# Designing a minibinder against a bacterial DinB family protein

A single tryptophan marks this site on a bacterial DinB family protein. It sits in a loop beside two lysines, near a cluster of histidines. The binder is a helical miniprotein of 63 residues.

Target: MMDLKAIIAGFKRNGAAIEAAYEGVSTEGLRWKPNEKKWSLLEILCHLADEEKRDFRTRVRLTLEGAGDKWPPIDPEGWVTEFRYNEQDLAAVLTRFRDERAESLRWLRSLKKPDWEIAHEHPSLGRMRAGDLLASWAAHDLLHLKQIARTKAMLLAHDLKPFSARYADPSLGD

Starting binder: MTEEEELKENGREMVSRLLELGQFDYTERQIKVIDAYYVLIEKAKTNEEFREIYQEFLKEINK

In silico complex, binder last:
Amino acid sequence: MMDLKAIIAGFKRNGAAIEAAYEGVSTEGLRWKPNEKKWSLLEILCHLADEEKRDFRTRVRLTLEGAGDKWPPIDPEGWVTEFRYNEQDLAAVLTRFRDERAESLRWLRSLKKPDWEIAHEHPSLGRMRAGDLLASWAAHDLLHLKQIARTKAMLLAHDLKPFSARYADPSLGD
Amino acid sequence: MTEEEELKENGREMVSRLLELGQFDYTERQIKVIDAYYVLIEKAKTNEEFREIYQEFLKEINK
Repeated sequence: MMDLKAIIAGFKRNGAAIEAAYEGVSTEGLRWKPNEKKWSLLEILCHLADEEKRDFRTRVRLTLEGAGDKWPPIDPEGWVTEFRYNEQDLAAVLTRFRDERAESLRWLRSLKKPDWEIAHEHPSLGRMRAGDLLASWAAHDLLHLKQIARTKAMLLAHDLKPFSARYADPSLGD
Repeated sequence: MTEEEELKENGREMVSRLLELGQFDYTERQIKVIDAYYVLIEKAKTNEEFREIYQEFLKEINK
């Protein structure tokens, strides 16, 4: 059974946690990349802001509507370069994420007896129920919160050299 | 949009999703699985091939 009220409460809490994670991060720290393949803190936030509307909210809505409409395409990795995520302004991105999350909550609260079993047949991913997408959306917050926390730990370890954070986690040592 | 254009768009999305997964903490083995399946997705030519590759990926990533 989908407990939509609990999911909405989680989105609110996790959205607040995401925003709070950016307090006090320096301009250089925001753009710092752990290596060439990993996102910066700023890129993670841009990704969250774009995924909110362009992926999760849209795809849950279209699936619940049941019209069989093709999902608009997404390109999470490509958007990082296309939209120059690591060059964006933090305050603007925080505002965009906050506003998109608020719209998501408003929309979810407006739903009247949604049928979470309605499914979309994706050509590559197969059958995806609206409830599967909602669960994935809720998990996505937590997975990126973990990523944000790890990235901040790596940034702290980088910035505090020659002191080491190895006592907290050997992988942060050098 | 033509069928060929839709297949290419779907392939790009699948590659992009695999690259996003690479942002998370996976083991060295899982990273190698992600990298290998990225290559397979780039070569696929039909939705049936994409689906088969994705199902095998799910099996391999969870080992």

All structures and changes in binding described here come from computation, not experiment. Each variant is compared with the parent sequence, the best design up to that point.

## The tryptophan loop and the histidines

Q: What does Phe24Ile do in the loop after the binder's first helix?

A: The modelled interaction gets weaker. Phe24 rests against the target's Leu143 and His144, whereas the isoleucine variant has no reliable placement. A side chain that branches so near the backbone may fit this surface poorly.

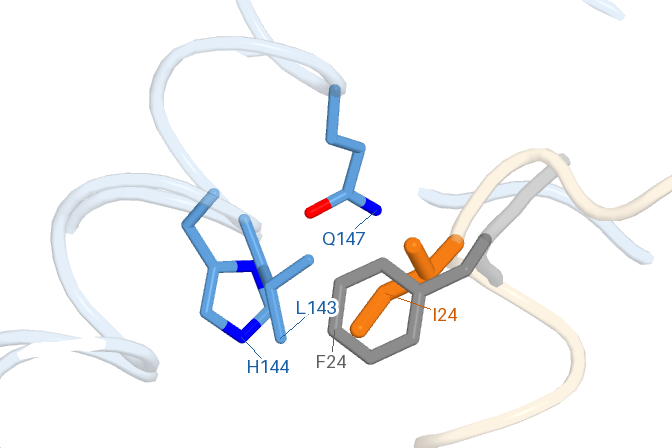
Phe24Ile by the target's Leu143, His144 and Gln147, with the old side chain gray, the new one orange and target residues blue. Only one of the repeated predictions is pictured each time, with dashes for its possible hydrogen bonds; the discussion ignores those that don't recur across predictions.

Q: How does Gln23Tyr fare next door?

A: It scores far below the parent sequence. Gln23 hydrogen bonds to the target's Gln147 and the backbone of Lys37 and Trp39, while lying against Lys38 and Trp39. Tyrosine leaves the binding mode uncertain, probably because its bulky ring cannot reproduce the amide's bonds.

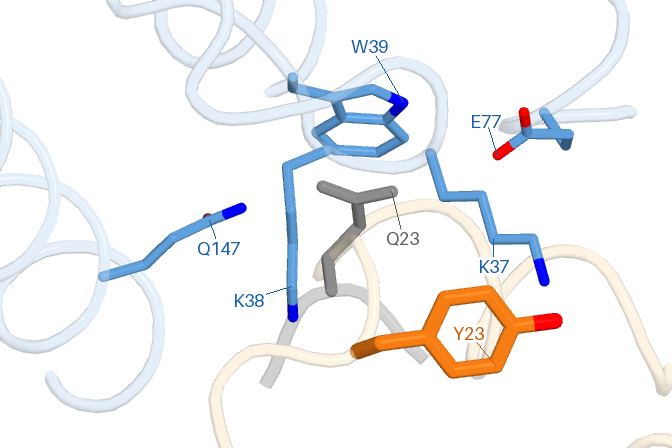
Gln23Tyr, laid onto the parent's pose, near the target's Lys37, Lys38, Trp39 and Gln147.

## The arginine and its flanking loops

Q: What about Glu13Lys in the first helix?

A: This is predicted to be damaging. Glu13 forms a salt bridge with the target's Arg59 and touches Ile74. Lysine would face the arginine with a like charge, which may explain why no convincing complex emerges.

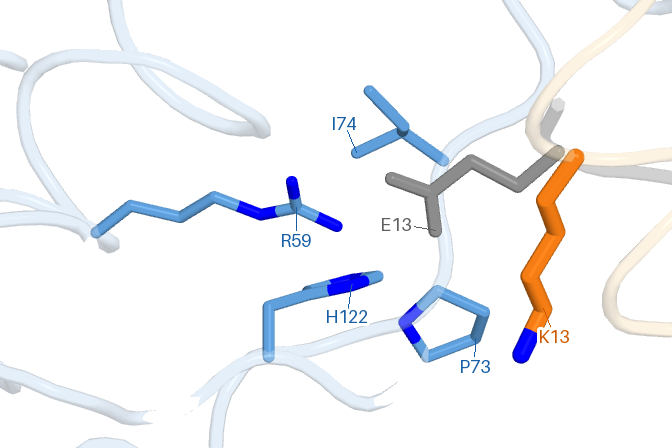
Glu13Lys beside the target's Arg59 and Ile74.

Q: Does Tyr54Trp in the third helix change anything?

A: The score stays about level. Either ring lies against the target's Leu125, so the larger one finds no new partner.

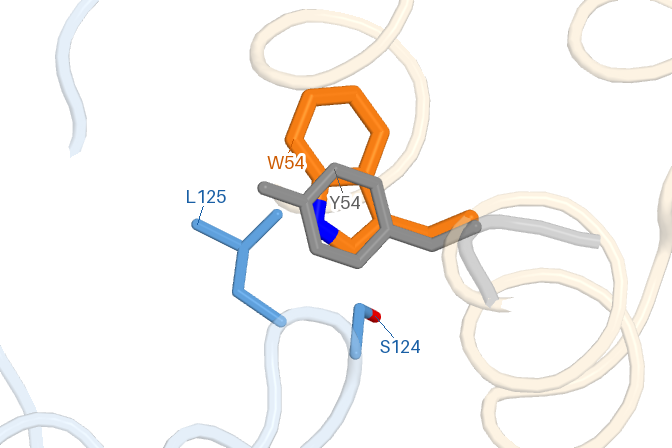
Tyr54Trp beside the target's Ser124 and Leu125.

Q: And Arg12His together with Tyr54Phe?

A: The modelled interface deteriorates. Arg12 only grazes the target's Asp75, while His12 touches it and forms a hydrogen bond. Phe54 keeps the Leu125 contact. Elsewhere, binder Glu20 reaches Pro76 and binder Asn10 loses its bond to Ser124. These contacts do not clearly explain the decline, and neither mutation can be singled out.

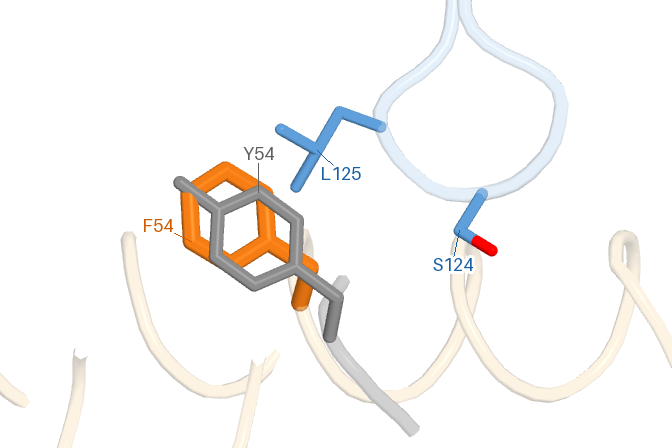
Tyr54Phe near the target's Ser124 and Leu125.

Q: How does Arg51Lys in the third helix compare?

A: It is predicted to be tolerated. Arg51 hydrogen bonds to the backbone of the target's His122 and Pro123 and touches Ser124. Lys51 instead makes a backbone-to-backbone bond with Ser124 and touches both it and Gly126. Binder Glu13 gains a bond to the Ile74 backbone as Asn10 loses its Ser124 bond, so the changes may balance.

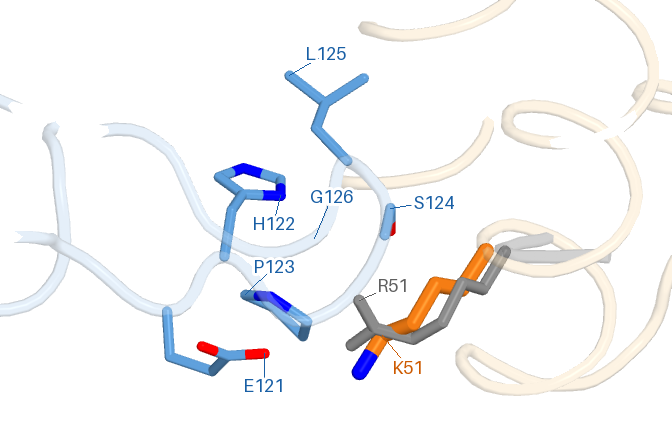
Arg51Lys along the target loop from Glu121 to Gly126.

Q: What follows from Glu9Tyr in the first helix?

A: The modelled interaction is essentially unchanged. Tyrosine gives up Glu9's salt bridge with the target's Lys70 but still leans on Pro73. Binder Glu20 picks up Trp39, and Asn10 again lets go of Ser124. The Lys70 bridge appears dispensable.

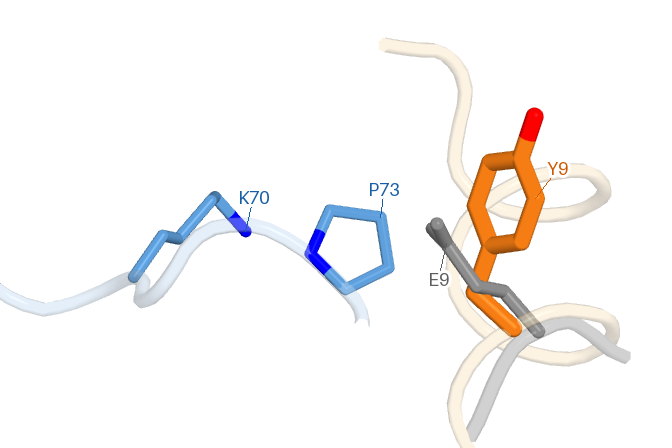
Glu9Tyr near the target's Lys70 and Pro73.

Q: What happens with Glu13Asn?

A: The variant is inferior by the score and cannot be placed with confidence. Asparagine is shorter and uncharged, so it cannot replace the salt bridge to the target's Arg59. Avoiding repulsion is apparently not enough.

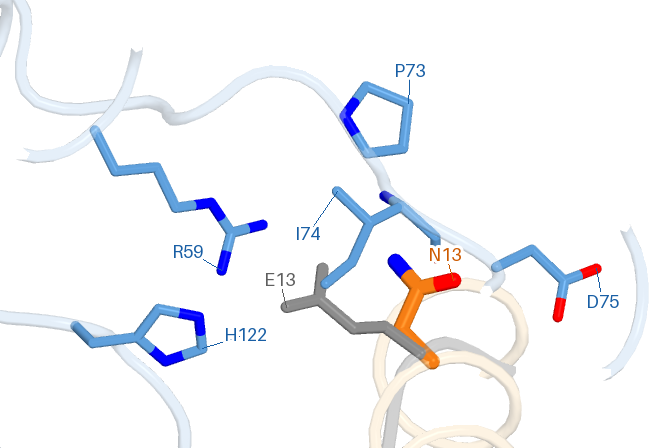
Glu13Asn near the target's Arg59, Ile74 and Asp75.

Q: What if Arg12Glu is combined with Glu13Ala?

A: The modelled interaction gets much weaker, with no dependable pose. Alanine removes the partner of the target's Arg59, and Glu12 puts an acid where arginine skimmed the target's Asp75. Either could contribute.

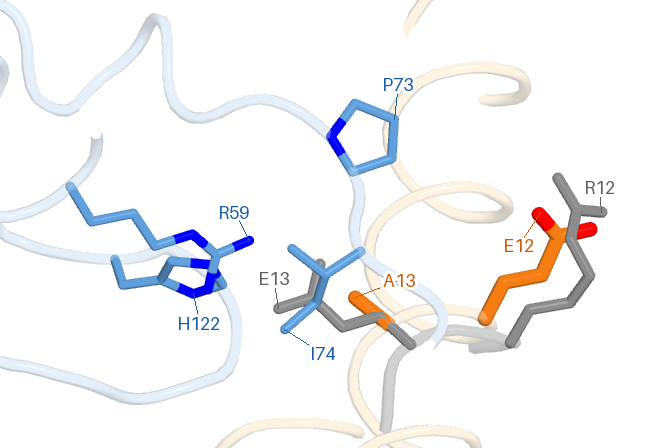
Glu13Ala and Arg12Glu, with the target's Arg59, Pro73, Ile74 and His122.

## The serine loop and the first helix

Q: What is the effect of Phe50Gln in the third helix?

A: The modelled interface improves. Phe50 simply rests on the target's Ser124, while glutamine also hydrogen bonds to it, although binder Asn10 loses its own bond there. An amide plausibly suits this polar residue better than a hydrocarbon ring does. Gln50 enters the parent sequence.

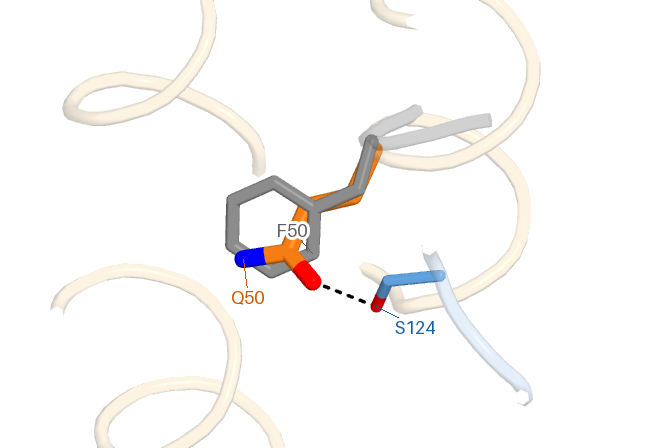
Phe50Gln beside the target's Ser124.

Q: How do Leu19Gly and Tyr54Trp fare together?

A: They score above the parent sequence, and both are kept. Leu19 presses on the target's Glu77, which glycine hardly reaches, and Trp54 maintains the Leu125 contact. Binder Arg51 gains a bond to the His122 backbone, while Met14 eases off Leu125. Removing a greasy side chain from beside an acid may help, but Gly19 is never tested alone, and Trp54 was neutral only in an earlier parent.

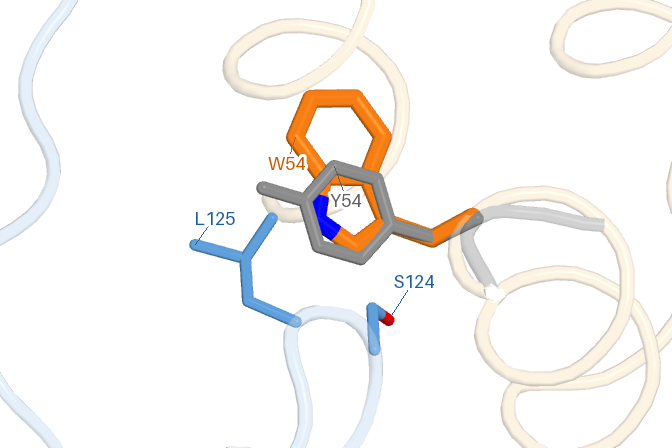
Tyr54Trp, one of the two mutations, near the target's Ser124 and Leu125.

Q: What comes of pairing Glu13Arg with Met14Arg?

A: The pair is predicted to be severely damaging, and the binder's position becomes uncertain. Met14 had only brushed the target's Ser124 and Leu125, while Glu13 held Arg59. Extra positive charge near that arginine is a likely cause, consistent with Glu13Lys, though the two effects cannot be separated.

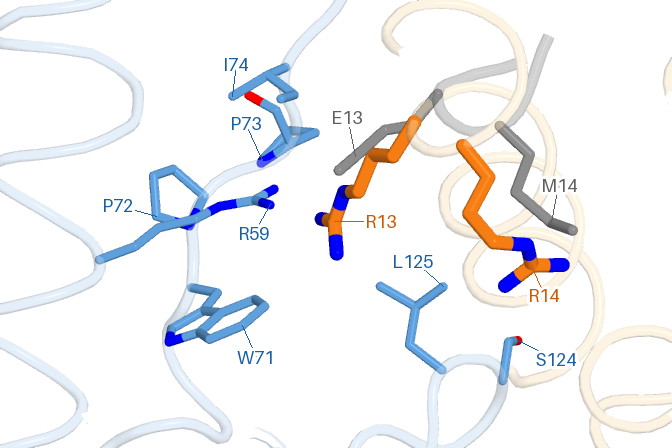
Glu13Arg and Met14Arg, with the target's Arg59, Ile74, Ser124 and Leu125.

## The tryptophan loop and the helix behind the interface

Q: How does Gln23Ala compare with the parent sequence?

A: It is far inferior by the score. Gln23's bonds and packing along the target's Lys37 to Trp39 vanish, leaving a faint touch on Gln147. Binder Glu20 also loses Trp39, and Gly22 its backbone bond to Lys38. New contacts from binder Ser16, Glu20 and Asp25 to Glu77, His144 and Lys146, respectively, do not compensate. With both a larger and a smaller residue scoring poorly, glutamine's reach and amide seem to be what matters.

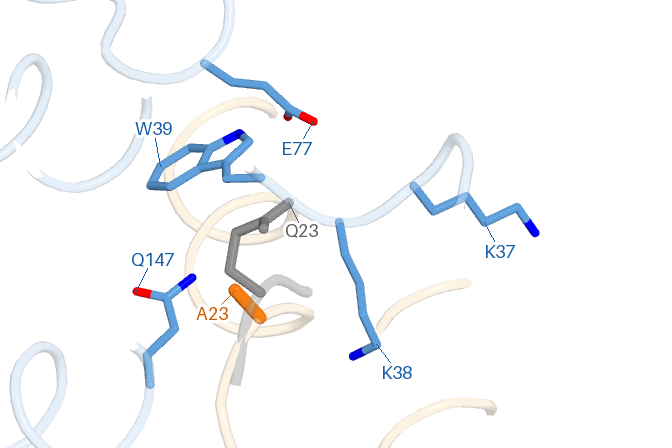
Gln23Ala near the target's Lys37, Lys38, Trp39 and Gln147.

Q: What does Ile41Met do in the second helix?

A: The modelled interaction gets stronger, and Met41 is carried forward. Neither residue makes lasting contact with the target, so the effect is presumably indirect. Binder Glu6 now meets Lys70, Asn10 meets Pro123, and Glu13 hydrogen bonds to His122. Meanwhile binder Arg17 loses a salt bridge with Asp55, and Arg51 its His122 bond. The helices may settle differently.

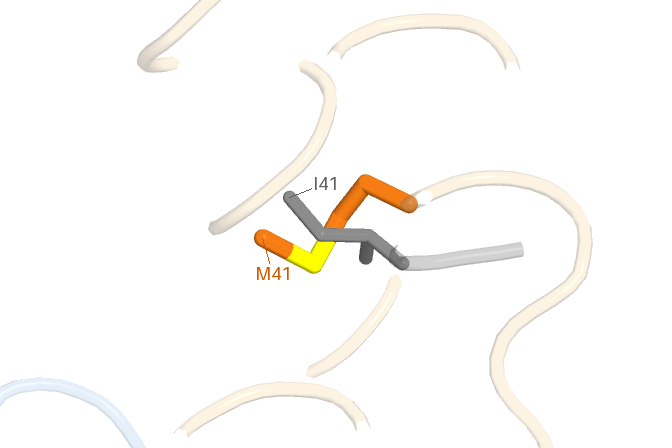
Ile41Met, with no target residue close enough to draw.

## The nonpolar patches

Q: What about Phe24Leu?

A: It scores about the same as the parent sequence, so Phe24 stays. Leucine keeps the target's Leu143 but loses His144, and binder Gln23 now bonds to Gln147 through its backbone. Leucine branches farther out than isoleucine, which may explain their different results, although the parents differ too.

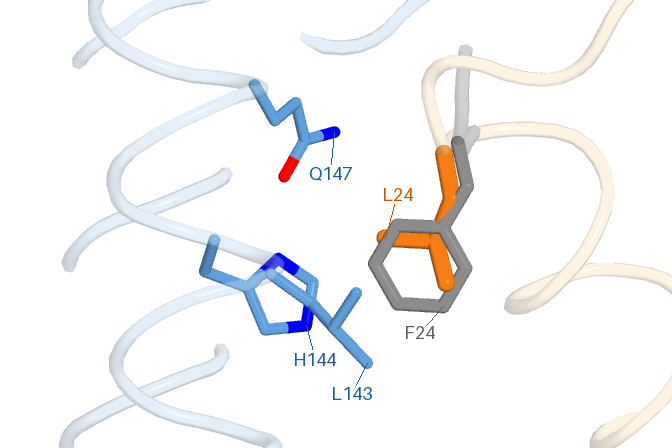
Phe24Leu near the target's Leu143, His144 and Gln147.

Q: And Asn47Phe in the third helix?

A: This is predicted to be advantageous, and Phe47 joins the parent sequence. Both residues lie on the target's Pro123, but an aromatic face probably complements the proline ring better. The gain comes despite binder Gln50 losing its hydrogen bond to Ser124.

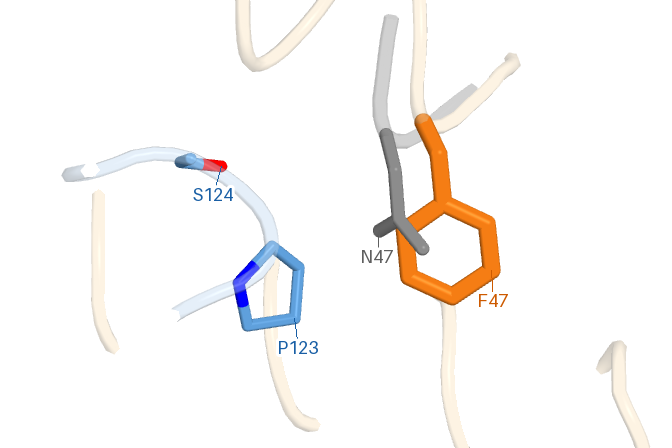
Asn47Phe beside the target's Pro123 and Ser124.

Q: How does Phe24Leu behave with Phe47 in place?

A: Again it is predicted to be tolerated, and Phe24 is retained. Leucine touches the target's Leu143 without His144, suggesting that the histidine contact is optional.

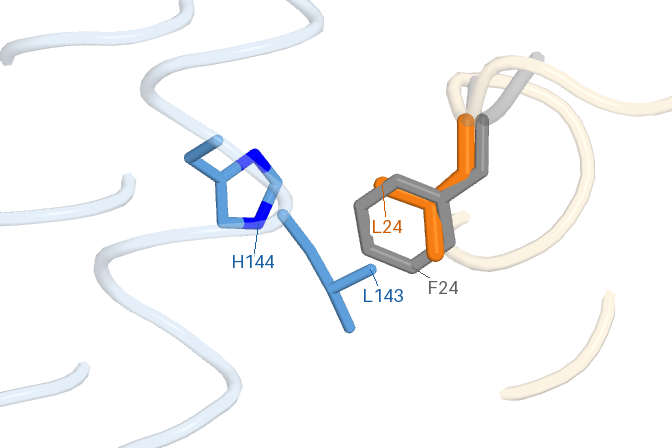
Phe24Leu near the target's Leu143 and His144.

## What this target wants

The best design carries Leu19Gly, Ile41Met, Asn47Phe, Phe50Gln and Tyr54Trp. It scores far above the start, with a confidently predicted interface.

Final binder: MTEEEELKENGREMVSRLGELGQFDYTERQIKVIDAYYVLMEKAKTFEEQREIWQEFLKEINK

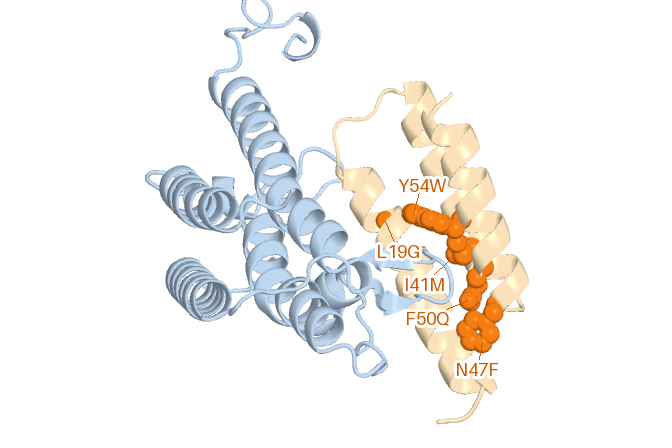
The final complex, with the target pale blue, the binder pale orange and mutated side chains as orange spheres.

The predictions favor two polar anchors on the binder: Glu13 against the target's Arg59, and Gln23 bonding to Gln147 and the Lys37 to Trp39 loop. Between them, binder Ser16 bonds to Asp75 and the Glu77 backbone, and Glu20 to His47, His140 and His144, though neither position was varied.

Around these anchors, the models favor phenylalanine or leucine at binder position 24 against Leu143, phenylalanine at 47 on Pro123, and tyrosine or tryptophan at 54 on Leu125. Glutamine is preferred over phenylalanine at 50, although its Ser124 bond does not persist. Met41 appears to help indirectly, and Gly19 is supported only alongside Trp54. Positions 9 and 51 allow some freedom.

The predictions argue against a neutral or positive residue at 13, alanine or tyrosine at 23, and isoleucine at 24.